User: The target is the NADH:ubiquinone oxidoreductase 30kDa subunit domain-containing protein from unclassified Elusimicrobiota: MSEFAKEEKVKSEIEAKFGGAVSNALVQRKNRVWLDLAPEKLPELMAWLKAAGYNHLATVTGFDEGENLGAYYHATDTRIIITVKVKTPRSNPVLPSVLKSFPGAVSYELELQDMLGIKVDGLPAGLRRYPLDEDFPKDEYPLRKDWKVEEYIAKNPLFKPEAK

The starting design is an 84-residue minibinder: SFAERIRRYFREFMELMRKSSSPESRPLLERMLRLLRIIFEFDDDDDGDEPSEEEREALEEVLEDFRKVFLIFEARRRRYEARQ

Predicted structure:
């Protein structure tokens, strides 16, 4: 058995189960498996990961790569971290919710909506925005590459960051 | 250097936590710290596991996002205090 036998086994099981929906799957290094996933399969893969013992969702990280927005989902069994990358078109950014498998992900998913403007389909109705408060402009998404924090600060003259 | 950038962001993070203590900002900052830990996780007996190029690129995005989050929450904290 190779030193990374468990990592290679879970990678192969994911590839076998999800087929063409998975791409760029690899054992990045010890205890790390990375893969890209077609976003419509995200709820199914996350359910599979939980059933396979990766039942802790350590974090979700949103990103902007221009024509696409997206997120990384980091699920773990306390030793191996499986990182699932999904993308959605910037012109109509939608990702499905993983709350059915990871109910503690609600704040991560709200962050995707607030900070990047990615609609998360399947969130309960009536949730308050998070982490930005209600008077933050609703048409601004701070983690997008075209949003300029310096312009935001200039419009809010009570605060100036300390100069170096 | 990359190490110097990490130390600078860590120092700024600790100053933010000391100054602000805002309940709204802490969970987001803690999630960013968890991603740093995920990317730079070391075995107890091996501190030389180098992150991949993809992990380094993801980290650069997280560090820039950390800077934005820090400045946004600082600006909002100052505005709240000015209304007192």
């Amino acid at each position: 058995m190779s030193e990374f036998a468990k990592e290679e086994k879970v990678k192969s099981e994911i590839e076998a189960k999800f087929g063409g929906a998975v791409s760029n799957a690899l054992v990045q290094r010890k205890n790390r498996v990375w893969l890209d996933l077609a976003p419509e399969k995200l709820p199914e893969l996350m359910a599979w990961l939980k059933a396979a013992g990766y039942n802790h969702l350590a974090t979700v990280t949103g990103f902007d790569e221009g024509e696409n927005l997206g997120a990384y989902y980091h699920a773990t069994d306390t030793r191996i971290i499986i990182t699932v990358k999904v993308k959605t078109p910037r012109s109509n950014p939608v990702l499905p919710s993983v709350l059915k498998s990871f109910p503690g992900a609600v704040s991560y998913e709200l962050e995707l909506q607030d900070m990047l403007g990615i609609k998360v389909d399947g969130l309960p109705a009536g949730l308050r925005r998070y982490p930005l408060d209600e008077d933050f402009p609703k048409d601004e998404y701070p983690l997008r590459k075209d949003w300029k924090v310096e312009e935001y600060i200039a419009k809010n003259p009570l605060f100036k960051p300390e100069a170096k | 250097s990359f190490a110097e950038r990490i130390r600078r962001y860590f120092r700024e993070f600790m100053e933010l936590m000391r100054k602000s203590s805002s309940p709204e900002s802490r969970p987001l900052l803690e999630r960013m710290l968890r991603l740093l830990r995920i990317i730079f996780e070391f075995d107890d007996d091996d501190d030389g596991d180098e992150p991949s190029e993809e992990e380094r690129e993801a980290l650069e995005e997280v560090l820039e996002d950390f800077r934005k989050v820090f400045l946004i929450f600082e600006a909002r904290r100052r505005r709240y205090e000015a209304r007192q």

Where do they meet?

Advisor: Binder helix 2 lies against the target's strands and its Tyr108 and Glu111. Helix 3 runs along target loops and a short helix, from Asp133 to Phe159. All structures and outcomes here are computed predictions, untested by experiment.

User: Report the expected outcome of E55Q/L71R relative to the starting design, our incumbent.

Advisor: Binding is likely impaired, with no reliable pose. Binder Glu55 pairs with target Arg29, while Leu71 in helix 3 rests on target Val149 and Ile153. Removing a salt bridge and putting charge on a hydrophobic patch could each hurt.

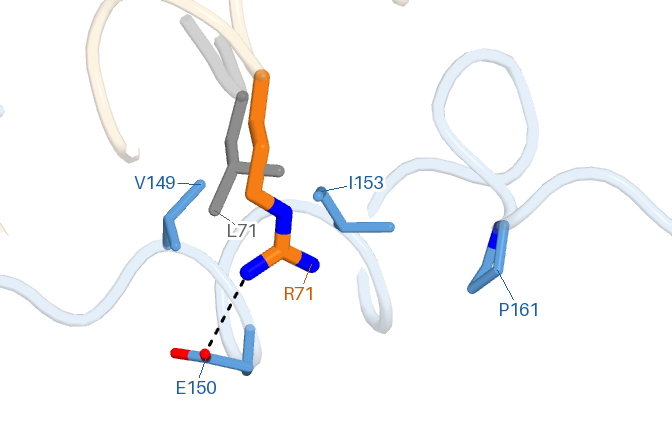
L71R beside target Val149 and Ile153, with the old side chain gray, the new one orange and target residues blue. Each close-up shows one of several predicted models, with close polar atoms joined by dashes; the text counts only contacts that most of the models share.

User: Consider V69D/E74M. Does it raise, lower or preserve binding?

Advisor: It sharply lowers predicted binding, leaving no dependable pose. In helix 3, Val69 grazes target Met115 and Glu74 leans on target Phe159. Partly burying an aspartate may be costly, but the mutations' effects cannot be separated.

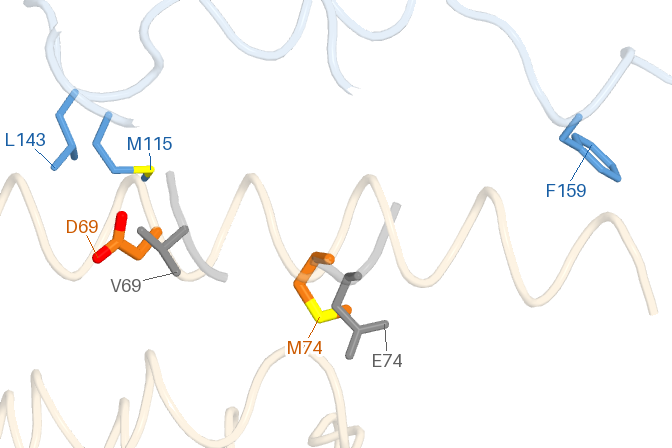
V69D/E74M with target Met115, Leu143 and Phe159.

User: Would E41Q/K68L lose grip on the target?

Advisor: Yes, its modelled grip loosens greatly and its placement becomes uncertain. Binder loop residue Glu41 forms a salt bridge with target Arg32, and Lys68 in helix 3 hydrogen-bonds to the backbone of target Pro142 and Arg144. Glutamine lacks the charge for the former, and leucine cannot donate the latter bonds.

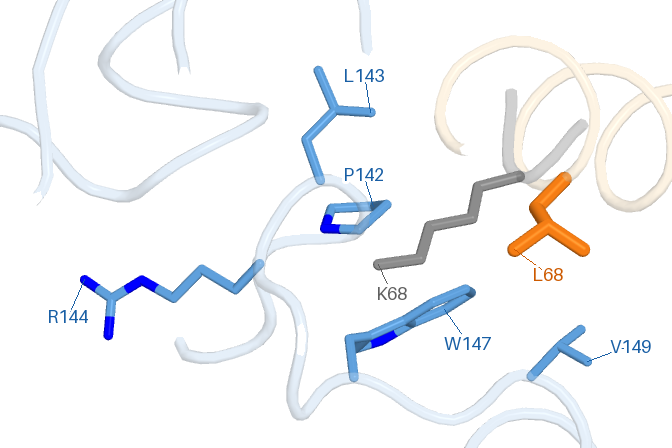
K68L with target Pro142, Arg144 and Trp147.

User: Is R76K a stronger binder than the incumbent?

Advisor: No, it is predicted to be equivalent, so the incumbent stays. Arg76 in helix 3 pairs with target Asp133 and Asp135 and touches Phe136 and Tyr152. Lysine keeps only the Asp133 salt bridge, suggesting the other contacts are dispensable.

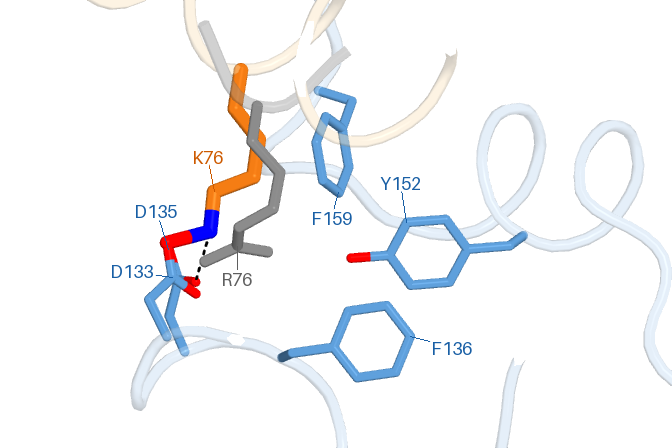
R76K with target Asp133, Asp135, Phe136 and Tyr152.

User: Does K68Q lose or gain affinity?

Advisor: It loses much of its predicted affinity, and no convincing pose emerges. This mutant isolates binder Lys68. Glutamine can donate hydrogen bonds, but is shorter and neutral, so the target's backbone carbonyls probably need lysine's reach or charge.

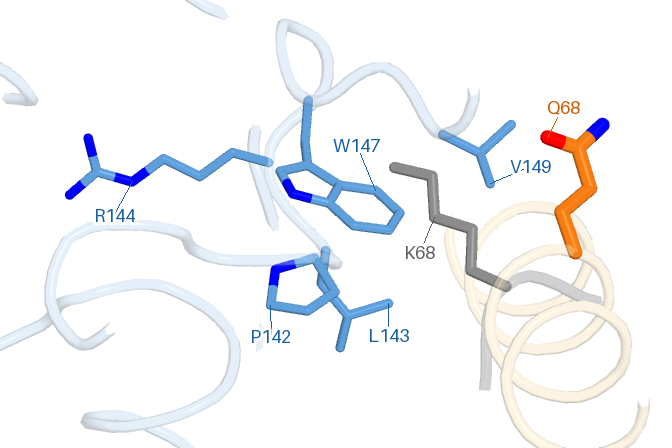
K68Q with target Pro142, Arg144 and Trp147.

User: What does E41S/K68E do to the strength of the complex?

Advisor: It weakens the modelled complex greatly, again leaving the pose unresolved. Serine cannot form the salt bridge to target Arg32, and glutamate would face carbonyl oxygens with a negative charge. Losing binder Lys68 could explain this alone, so Glu41's importance remains open.

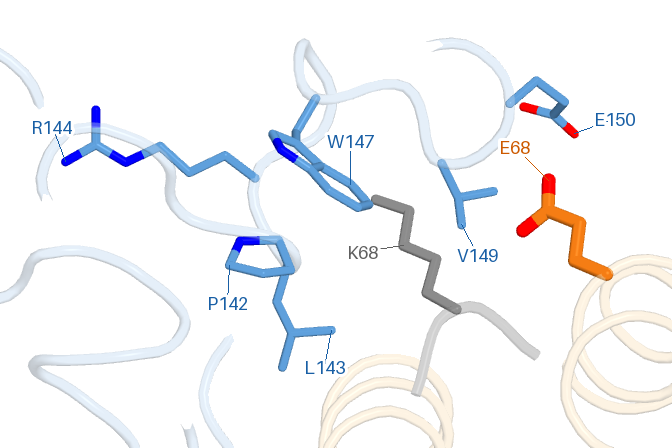
K68E laid onto the earlier design's pose, with target Pro142, Arg144 and Trp147.

User: What is the expected outcome of L28Y/I39Q?

Advisor: Binding likely improves, and this mutant becomes the incumbent. Both positions lie in helix 2. Tyr28 keeps leucine's packing on target Glu111 and Pro131, reaches Met115 and hydrogen-bonds to Glu111, so a ring with a polar tip seems suitable. Gln39 trades a backbone hydrogen bond with target Arg29 for a bond to His74. Either mutation could be responsible.

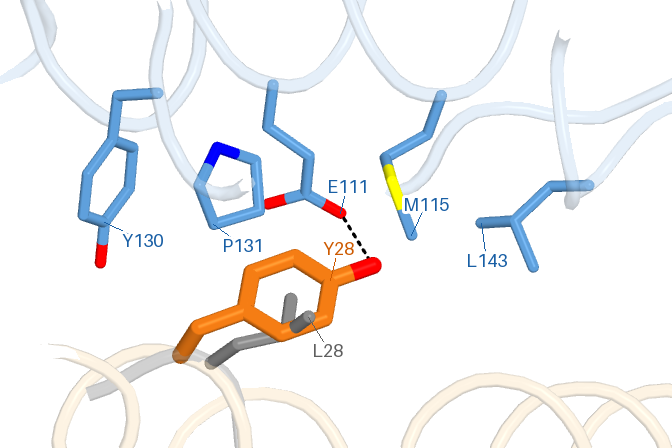
L28Y with target Glu111, Met115 and Pro131.

User: Consider I72V/R78F. Does it raise, lower or preserve binding?

Advisor: It lowers predicted binding. Ile72 in helix 3 nestles among target Phe136, Pro142, Trp147 and Tyr152, whereas the smaller valine reaches only Trp147. Binder Phe78 swaps a glancing contact with target Phe159 for packing on Pro161. An underfilled pocket is the plausible, though unisolated, cause.

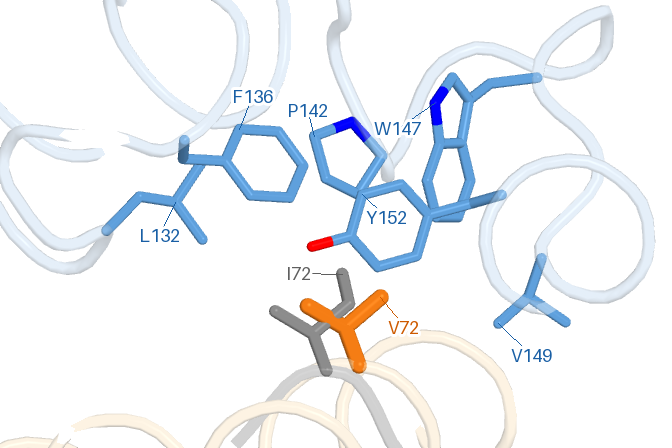
I72V with target Phe136, Pro142, Trp147 and Tyr152.

User: Would E55Q alone loosen the grip?

Advisor: No, the predicted grip is about the same, and the incumbent stands. Gln55 in helix 3 gives up the salt bridge to target Arg29, while binder Glu41 picks up a backbone bond to that residue. This casts suspicion on L71R in the earlier pair, although the background has changed.

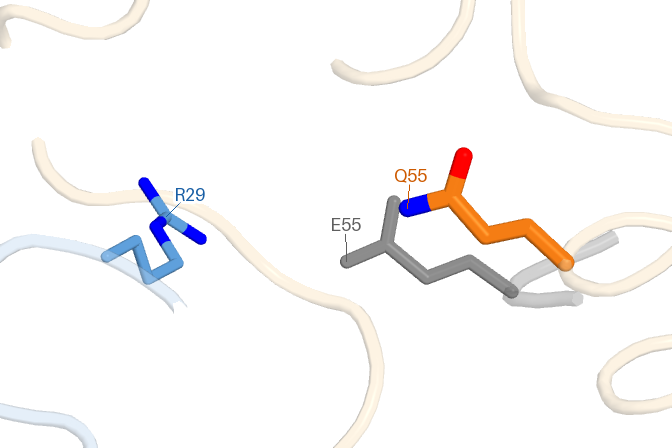
E55Q with target Arg29.

User: Is R34K/F73Y stronger than the incumbent?

Advisor: No, it is predicted to be weaker. In helix 2, Arg34 brushes target Ala58 and Tyr108, and lysine only Ala58. In helix 3, Phe73 sits against target Pro131, a contact tyrosine loses, perhaps because its hydroxyl fits poorly. Binder Arg67 also loses its salt bridge to target Glu150. Neither mutation can be singled out.

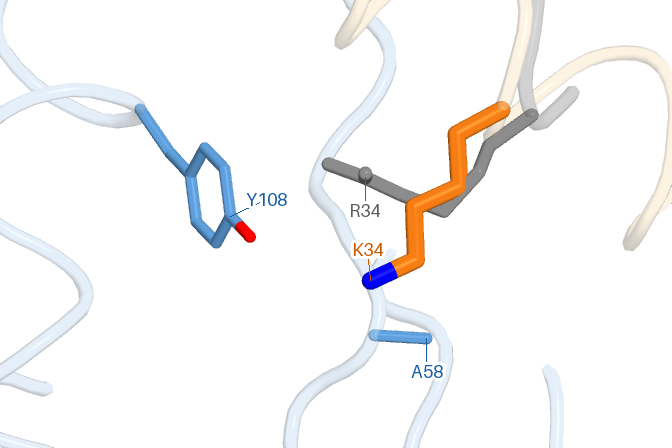
R34K with target Ala58 and Tyr108.

User: Does K68R lose or gain affinity?

Advisor: It suffers a large predicted loss, with no trustworthy pose. Besides bonding to the target backbone, the incumbent's Lys68 lies against target Trp147 and Val149. Arginine keeps the charge, so the site apparently also requires lysine's slim chain and compact tip.

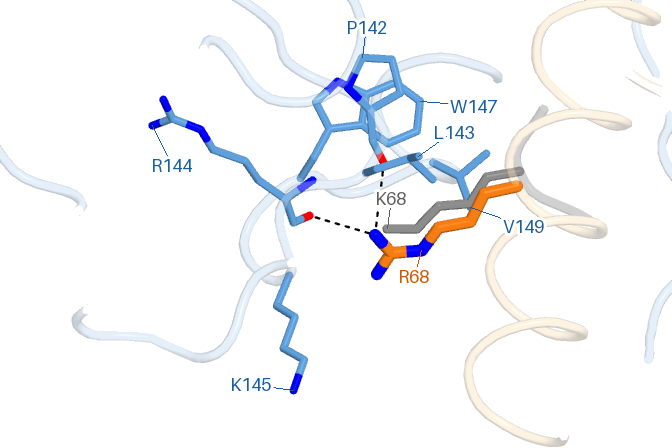
K68R with target Pro142, Arg144, Trp147 and Val149.

User: What does L35A/A75H do to the complex?

Advisor: It strengthens it in the prediction, giving a new incumbent. Ala75 in helix 3 hardly reaches target Tyr152, but histidine packs against Tyr152, Ile153, Asn156 and Leu158 and bonds to Asn156's backbone. Binder Arg79 and Arg83 also engage that loop. Ala35 in helix 2 loses most of leucine's contact with target Thr61, making histidine the likelier contributor, though this is not isolated.

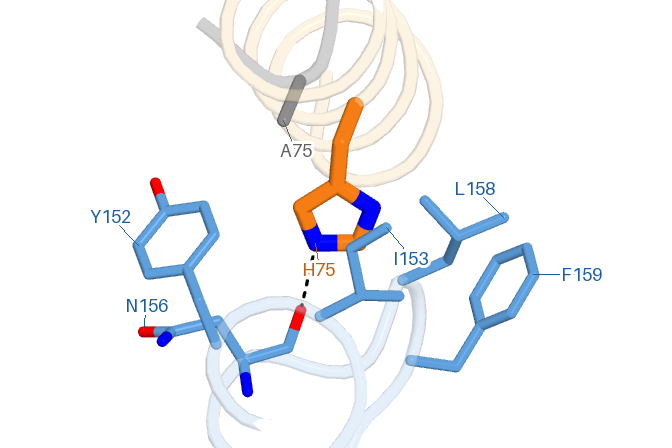
A75H with target Tyr152, Ile153, Asn156 and Leu158.

User: Report the expected outcome of A35K.

Advisor: Binding is likely improved, and the mutation is kept. Where alanine only skims target Thr59 and Thr61, lysine packs along Thr61, hydrogen-bonds to Val60's backbone and pairs with Glu111. The site seems to reward a long chain ending in positive charge.

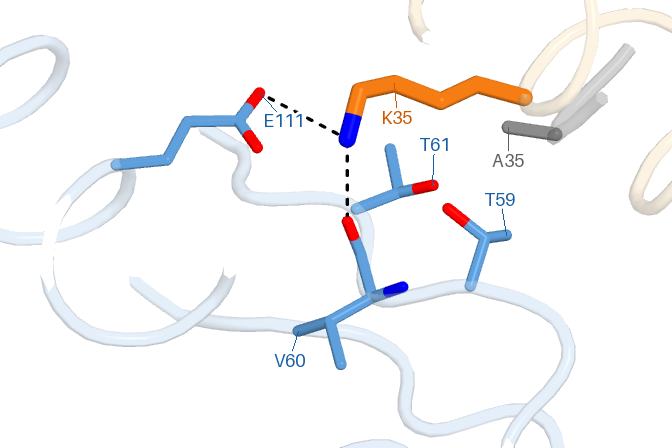
A35K with target Thr59, Val60, Thr61 and Glu111.

User: Consider V62M. Does it raise, lower or preserve binding?

Advisor: It raises predicted binding and joins the incumbent. Val62 in helix 3 has no stable target contact, and methionine only just reaches target Thr61, which hardly explains the gain. The effect may be indirect: binder Gln39 gains a backbone bond to target Arg32, and binder Glu54 a salt bridge to target Lys85.

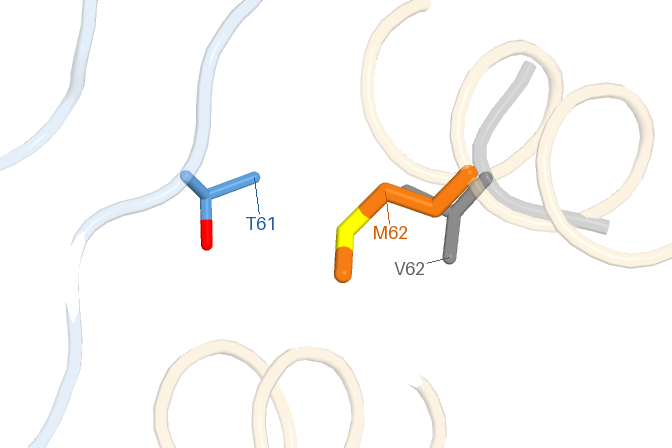
V62M with target Thr61.

User: Would Q39I lose grip?

Advisor: Yes, the modelled grip loosens, so Gln39 stays. Both side chains touch target His74, but restoring isoleucine shifts the backbone bond from target Arg32 to Arg29. Binder Lys35 also loses its packing on target Thr61, and Lys68 a bond to target Trp147. Glutamine may seat the binder better.

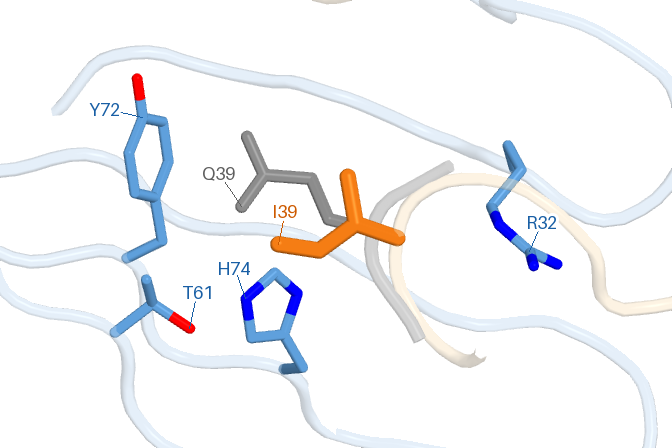
Q39I with target Arg32 and His74.

User: Which design is best overall, and what does this target want?

Advisor: The best carries L28Y/L35K/I39Q/V62M/A75H and is predicted to bind far better than the start, with a confidently modelled interface: SFAERIRRYFREFMELMRKSSSPESRPYLERMLRKLRIQFEFDDDDDGDEPSEEEREALEEMLEDFRKVFLIFEHRRRRYEARQ

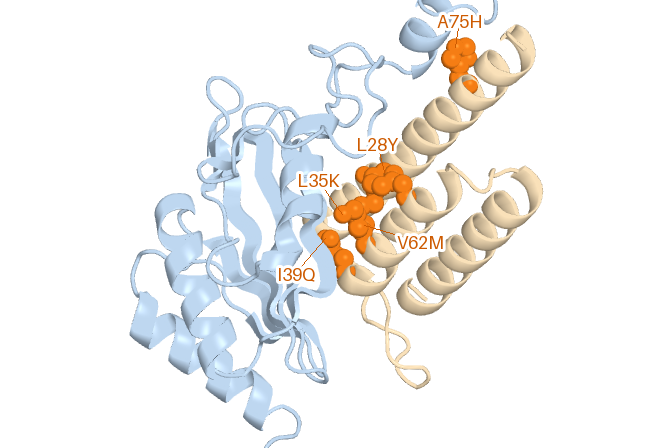
The whole final complex, with the target pale blue, the binder pale orange and side chains differing from the start as orange spheres.

The predictions most clearly favor lysine at binder position 68, bonding to the backbone of target Pro142, Arg144 and Trp147. Around it in helix 3, they favor hydrophobic Leu71 and Ile72, and histidine at 75 against the target's Asn156 loop, though these were changed only in pairs. Methionine is preferred at 62, for unclear reasons.

In helix 2, they favor lysine at 35 and, less certainly, tyrosine at 28, both engaging target Glu111, with glutamine at 39 beside target His74. Binder position 55 tolerates glutamine, and 76 lysine.

Above all, they argue against replacing Lys68, even with arginine. More tentatively, they disfavor charge at binder positions 69 and 71, a smaller side chain at 72, and the R34K/F73Y combination.